User: A tyrosine on a short helix, next to an exposed strand, marks this site on the MSS4-like guanine nucleotide exchange factor of Sarcoptes scabiei. The binder is a nanobody.

Target: MAEPEEICEDPPLKFEVNDAGKNAINVYCKIPGCKSLVFLADCALLEQYERVLPIDKTETLVKRFWRIDNMYQFENVSFTQEADTKDGKIKYLACCDCEYGPIGFQDLDTKICYVACDRVCYADCSSR

Starting nanobody: QVQLVESGGGLVQPGGSLRLSCAASGSDLSINDTGWYRQAPGKQRELVAHIFSLGDTYYADSVKGRFTISRDNAKNTVYLQMNSLKPEDTAVYYCNENKPKEPGGYVIRKDGGDSWGQGTQVTVSS

Modelled complex:
């Protein structure tokens, strides 16, 4: 019997996290040509946090987030209206320039923001 | 065309008070998010205080208990009351306005074009 090959997730690159456990470089919108800066280096903690996001009209489990406790640490971001989810009331996050999203969510009970690590671009992505 | 005009800055001694005003034309501050930011020489612009369209407020830790943000909808003006001023509060103060993309949403935009006023200087010096 043969099983499909599984592709292991690459570990975070060393430059993604600094010595304080925060993003080592600036974080940008993932859309090519949109150079919207979402947050600066040294702003967000890397966390293993499981949450379902509605990506491409499909509920998708996301397991790694940049945690931002103060929404004013963002440089540029859009928050949607409230959504009621199984896990509570949230606002989804999106790029405020090109509207690409969801890139994450804000928990309305705690006000903590979570940005999906795979839904943003890092400085080497924005150089194209 | 949206215009934001800051006023009320000046020179004050430590422990003094000032009230900054941000008057808007071409937009309605009762339905937009408005923040006060400041920039000291050689430093990045930082948030000081914010008032959401629905009335909730936020303050930077460095100013909590000393500064109060408020809004007068009839005058389409947002204020920053600054008490117990310190030399570290010396900066140019800017107001910023953002229109949410949808009702009940928020926008944080620090690099928008016409979203900023021209600034008002606050100097705290003995």
């Amino acid at each position: 019997m043969a099983e499909p090959e599984e592709i292991c997730e690459d570990p975070p690159l060393k430059f993604e996290v600094n010595d304080a456990g925060k993003n080592a470089i600036n974080v940008y919108c993932k859309i090519p040509g949109c150079k919207s800066l979402v947050f600066l280096a040294d702003c967000a903690l890397l966390e293993q946090y499981e949450r379902v996001l509605p990506i491409d009209k499909t509920e998708t489990l996301v397991k790694r987030f940049w945690r931002i406790d103060n929404m004013y640490q963002f440089e540029n971001v859009s928050f949607t209206q409230e959504a009621d989810t199984k896990d509570g009331k949230i606002k989804y996050l999106a790029c405020c320039d090109c509207e690409y999203g969801p890139i994450g969510f804000q928990d309305l009970d705690t006000k903590i923001c979570y940005v999906a690590c795979d839904r943003v671009c890092y400085a080497d992505c924005s150089s194209r | 065309q949206v215009q934001l005009v800051e006023s009320g800055g000046g020179l004050v001694q430590p422990g003094g008070s000032l009230r900054l005003s941000c008057a808007a034309s071409g937009s309605d501050l009762s339905i937009n998010d408005t923040g006060w930011y400041r920039q000291a020489p050689g430093k990045q612009r930082e948030l000081v205080a914010h008032i959401f369209s629905l009335g909730d407020t936020y303050y930077a830790d460095s100013v909590k208990g000393r500064f109060t943000i408020s809004r007068d909808n009839a005058k389409n003006t947002v204020y920053l009351q600054m008490n117990s001023l310190k030399p570290e509060d010396t900066a140019v103060y800017y107001c910023n306005e953002n229109k949410p993309k949808e009702p009940g949403g928020y926008v944080i935009r620090k690099d928008g074009g016409d979203s900023w006023g021209q600034g008002t200087q606050v100097t705290v010096s003995s």

How should I read the results?

Advisor: All structures and effects on binding are a prediction model's plausible guesses, not measurements. Numbering is sequential along each chain, not by an antibody scheme. Every mutation is in the nanobody, and each variant is compared with the current lead, initially the starting sequence.

User: Lys110 in CDR3 forms a salt bridge with target Glu75 and hydrogen bonds with target Tyr72, Phe74, Glu75 and Asn76. What does Lys110Gly do?

Advisor: Predicted binding is unchanged. Glycine keeps only the backbone bond to Glu75, so the lysine side chain seems dispensable.

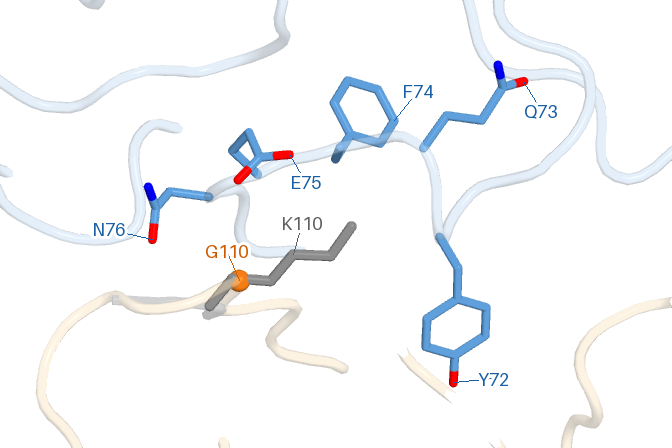
Lys110Gly near target Glu75, with the old side chain gray, the new residue orange and target residues blue. The close-ups each come from a single predicted structure, whose polar contacts are dashed; the text goes by what most predictions agree on, which may be fewer bonds.

User: Ile108 lies against target Met71, Tyr72, Phe74 and Val77, pairing backbones with Val77. What about Ile108Asp?

Advisor: The modelled interface deteriorates sharply, and the nanobody has no reliable placement. Burying a charge in this hydrophobic patch is probably too costly.

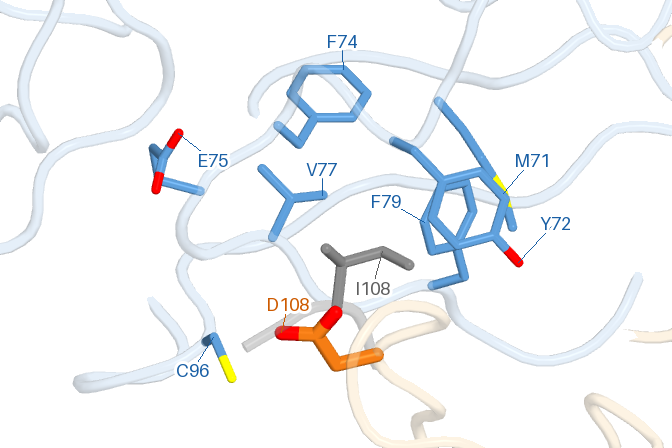
Ile108Asp amid target Met71, Tyr72, Phe74 and Val77.

User: Lys101 touches target Cys96 and hydrogen bonds to its backbone. How does Lys101Val fare?

Advisor: It is predicted to bind about as well. Valine meets target Ser78 and Glu99 instead, suggesting that the lysine's contacts add little.

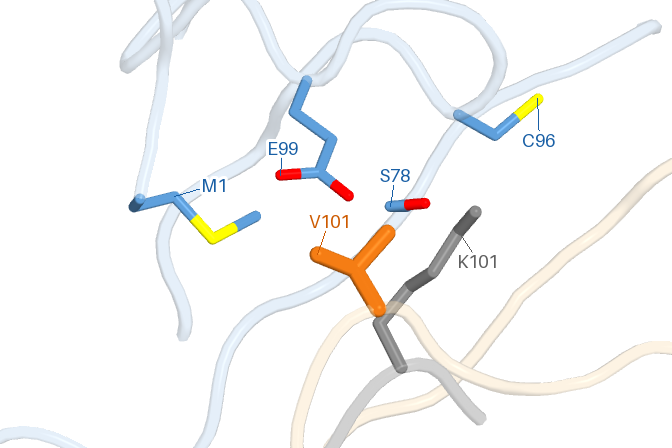
Lys101Val near target Ser78, Cys96 and Glu99.

User: Glu102 rests on target Thr80 and Gln81, bonding to the latter's backbone. And Glu102Arg?

Advisor: That is a predicted loss. Arginine bonds to the backbone of target Glu99 instead, while the nanobody's Lys110 and Asp111 lose hydrogen bonds. The glutamate may help seat the whole loop.

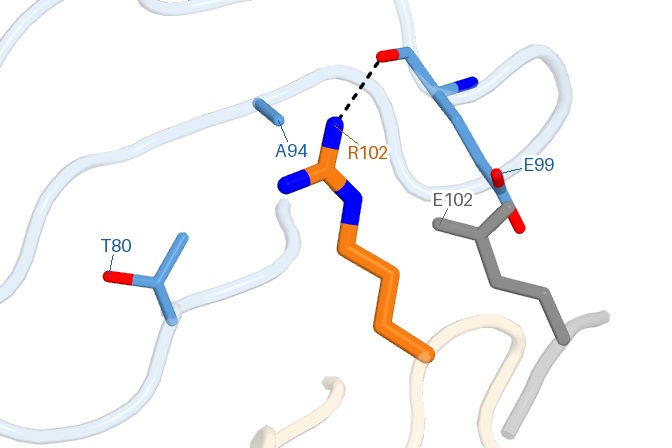
Glu102Arg near target Thr80 and Glu99, with the old binder overlaid on the new pose.

User: Tyr106 contacts target Met71, Phe79 and Lys91, and pairs backbones with Phe79. What happens with Tyr106Ile?

Advisor: Predicted binding is reduced. Isoleucine keeps the Met71 and Phe79 contacts but misses Lys91, so the ring's reach probably matters.

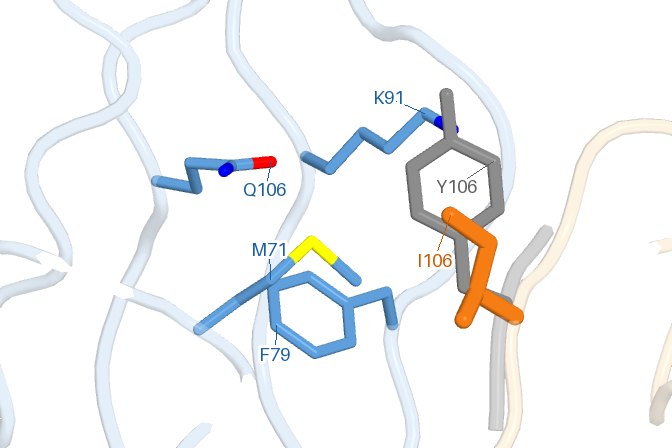
Tyr106Ile beside target Met71, Phe79 and Lys91.

User: What if Lys101Ser replaces the lysine lying against target Cys96?

Advisor: The prediction stays level. Serine only grazes target Glu99, which again suggests an undemanding position.

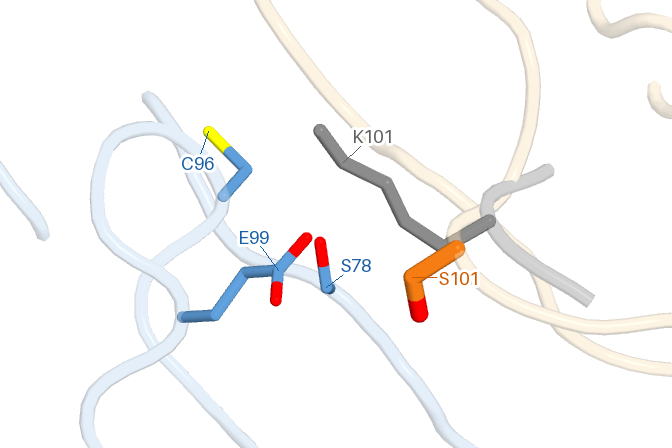
Lys101Ser near target Cys96 and Glu99.

User: Arg109 forms a salt bridge with target Asp97 and bonds to the backbone of target Cys96. What does Arg109Lys do?

Advisor: Predicted binding is unchanged. Lysine loses the hydrogen bond but leans on Cys96 and keeps the salt bridge, so either positive side chain appears to serve.

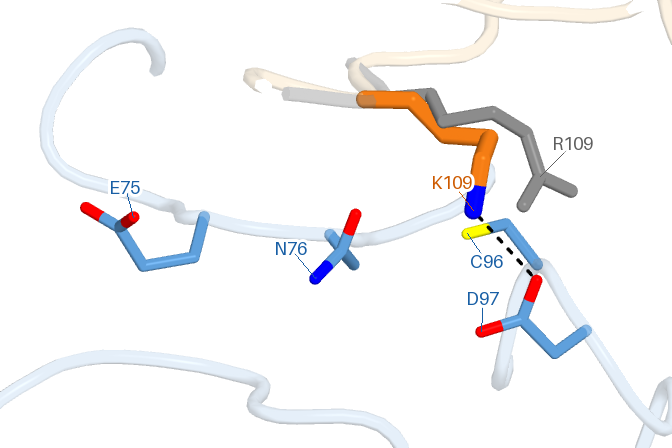
Arg109Lys beside target Cys96 and Asp97.

User: In CDR2, His50 touches target Tyr72. How about His50Ala?

Advisor: There is no appreciable predicted change. Alanine makes no lasting target contact, implying that the histidine contributes little.

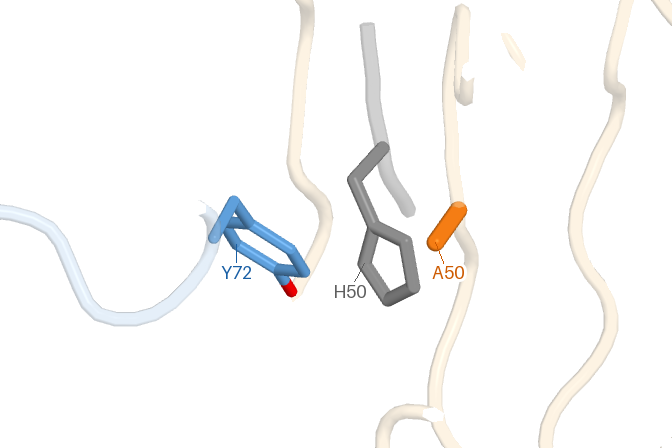
His50Ala near target Tyr72.

User: In CDR3, Val107 only brushes target Val77, Ser78 and Cys96. What comes of Val107His?

Advisor: This variant is predicted to bind worse. Histidine bonds to Ser78 and presses on Cys96, while the nanobody's Lys101 shifts from Cys96 to target Glu99. The larger ring may crowd its neighbours, but the contacts do not clearly explain the loss.

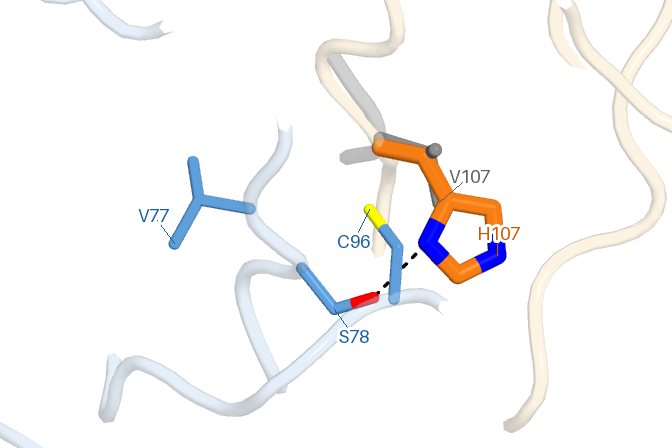
Val107His beside target Val77, Ser78 and Cys96.

User: Gly105 skims target Phe79, Thr80, Gln81 and Lys91. And Gly105Arg?

Advisor: Predicted binding holds steady. Arginine bonds to target Ser78 and lies against Thr80, but the nanobody's Glu102 loses its own Thr80 contact. The changes may cancel out.

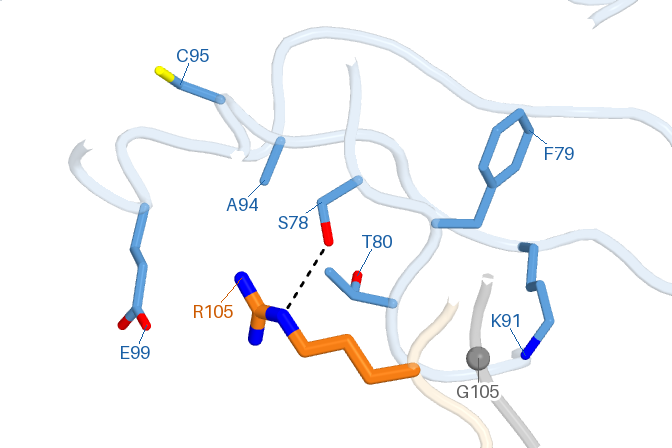
Gly105Arg near target Ser78 and Thr80.

User: The backbone of Gly104 hydrogen bonds to target Lys91. What does Gly104Arg change?

Advisor: It brings neither a predicted gain nor a loss. The bond persists, and the side chain finds no partner.

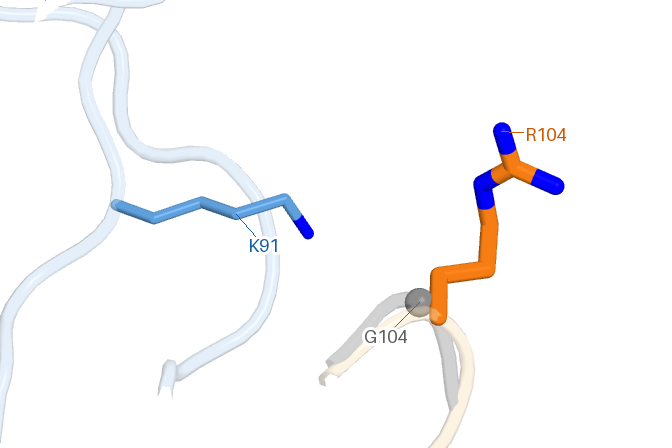
Gly104Arg beside target Lys91.

User: And Gly104Tyr, at that same contact with target Lys91?

Advisor: Predicted binding is again unchanged. The bond survives here too, so this position seems to work through its backbone.

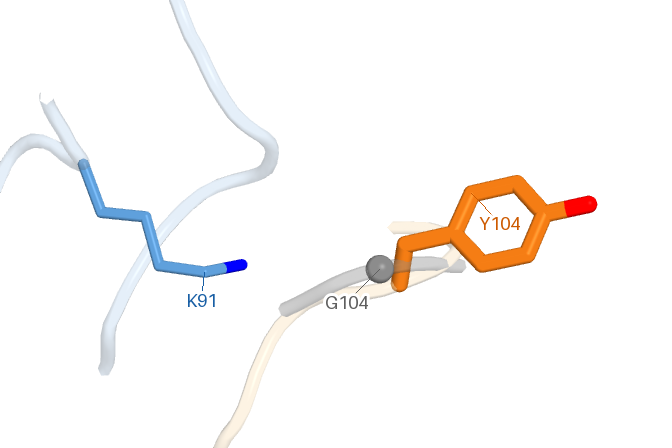
Gly104Tyr beside target Lys91.

User: Lys110Pro replaces the lysine whose side chain and backbone both engage target Glu75. What follows?

Advisor: It is predicted to bind about equally well. Proline merely rests against Glu75, so even the backbone bond looks optional. As with glycine here, the nanobody's Arg109 gains a bond to target Asn76, which may compensate.

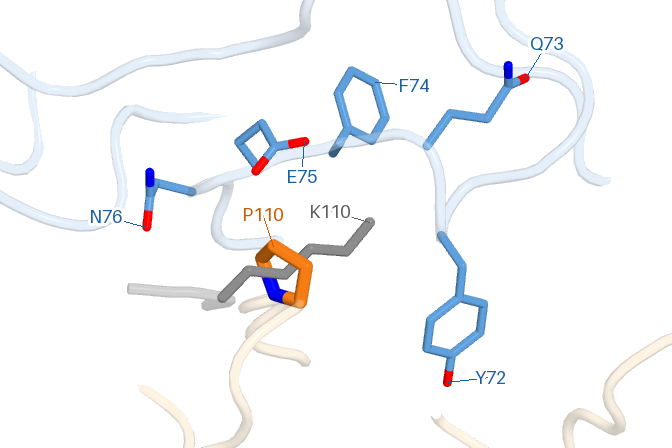
Lys110Pro near target Glu75 and Asn76.

User: What about Arg109Pro, where the arginine engages target Cys96 and Asp97?

Advisor: The modelled interface deteriorates, and no dependable binding arrangement emerges. Unlike lysine, proline cannot form the salt bridge, and it may also distort the backbone. Either could be responsible.

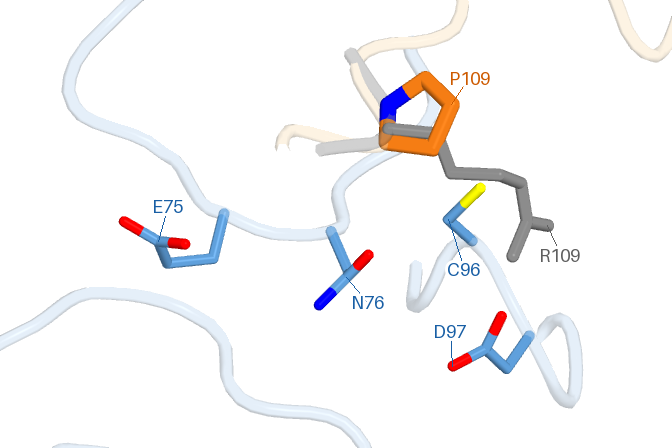
Arg109Pro near target Cys96 and Asp97.

User: Asp111 bonds through its backbone to target Asn76. How does Asp111Asn fare?

Advisor: Predicted binding is improved, and this variant becomes the current lead. Asparagine has no stable target contact, so the contacts offer little explanation. Removing a negative charge near the target's acidic Glu75 and Asp97 might help.

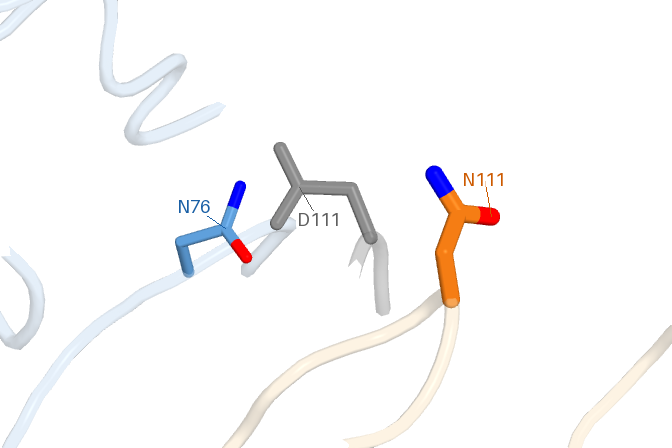
Asp111Asn near target Asn76.

User: In the current lead, Ile108 touches target Tyr72, Val77 and Phe79. What does Ile108Trp do?

Advisor: It gives a large predicted gain and joins Asp111Asn in the current lead. Tryptophan keeps the backbone pairing with Val77, lies against target Tyr72, Phe74 and Val77, and hydrogen bonds to the Phe74 backbone. Its broad ring probably fills the hydrophobic patch better while also supplying a hydrogen bond donor.

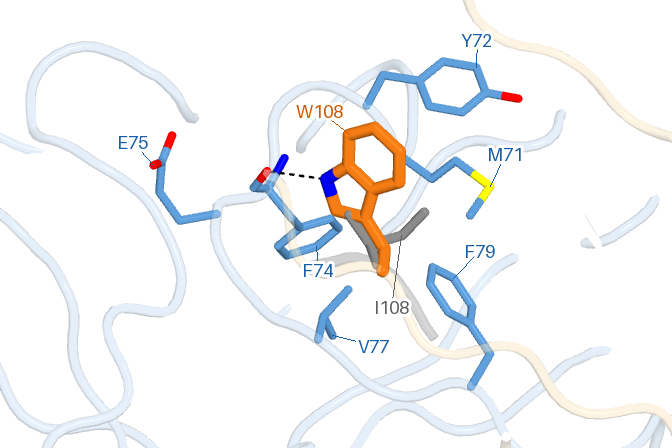
Ile108Trp amid target Tyr72, Phe74 and Val77.

User: Tyr58 in CDR2 leans on target Tyr72. And Tyr58Phe?

Advisor: Predicted binding is unchanged, so the tyrosine stays. Phenylalanine makes the same contact, suggesting that the hydroxyl is unnecessary.

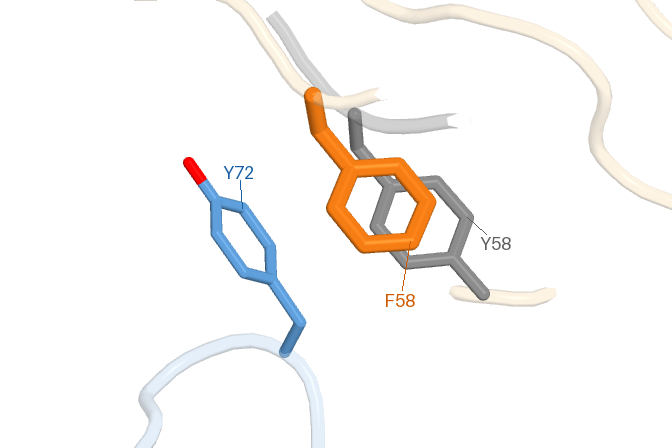
Tyr58Phe beside target Tyr72.

User: Phe52 now contacts target Met71 and Tyr72. What happens with Phe52His?

Advisor: The modelled interface improves, making this the current lead. Histidine keeps only the Met71 contact. Elsewhere, the nanobody's Asp56 bonds to target Tyr72, its Tyr106 bonds to target Gln106, and its Val107 settles against target Ser78. The smaller, more polar ring may let the surrounding residues fit more closely.

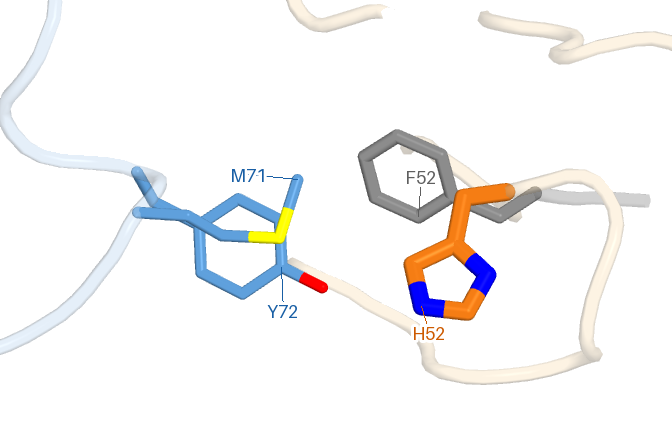
Phe52His beside target Met71 and Tyr72.

User: Which design comes out best overall?

Advisor: The one carrying Phe52His, Ile108Trp and Asp111Asn. It is predicted to bind far better than the start, with a confidently modelled interface.

Final nanobody: QVQLVESGGGLVQPGGSLRLSCAASGSDLSINDTGWYRQAPGKQRELVAHIHSLGDTYYADSVKGRFTISRDNAKNTVYLQMNSLKPEDTAVYYCNENKPKEPGGYVWRKNGGDSWGQGTQVTVSS

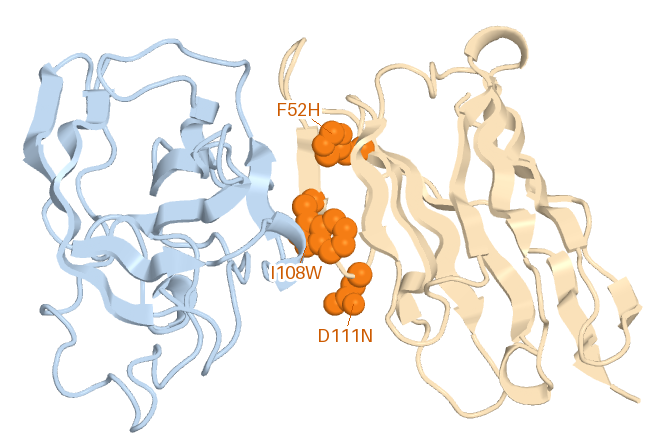
The final complex, with the target pale blue, the nanobody pale orange and the mutated side chains as orange spheres.

User: So what does this target want from a binder?

Advisor: The predictions favor a CDR3 that runs along the target's strand, with binder positions 106 and 108 pairing backbones with target Phe79 and Val77. Both do best with large aromatics: tyrosine at 106, reaching target Lys91, and above all tryptophan at 108, against target Met71, Tyr72, Phe74 and Val77.

Around that core, they favor a binder with glutamate at 102, valine at 107, a positive side chain at 109 facing target Asp97, neutral asparagine at 111 and histidine at 52. Binder positions 50, 58, 101, 104, 105 and 110 tolerate the substitutions tried, however well connected some look.

The changes to avoid, going by the predictions, are a negative charge at 108 most of all, then proline at 109, arginine at 102, isoleucine at 106 and histidine at 107.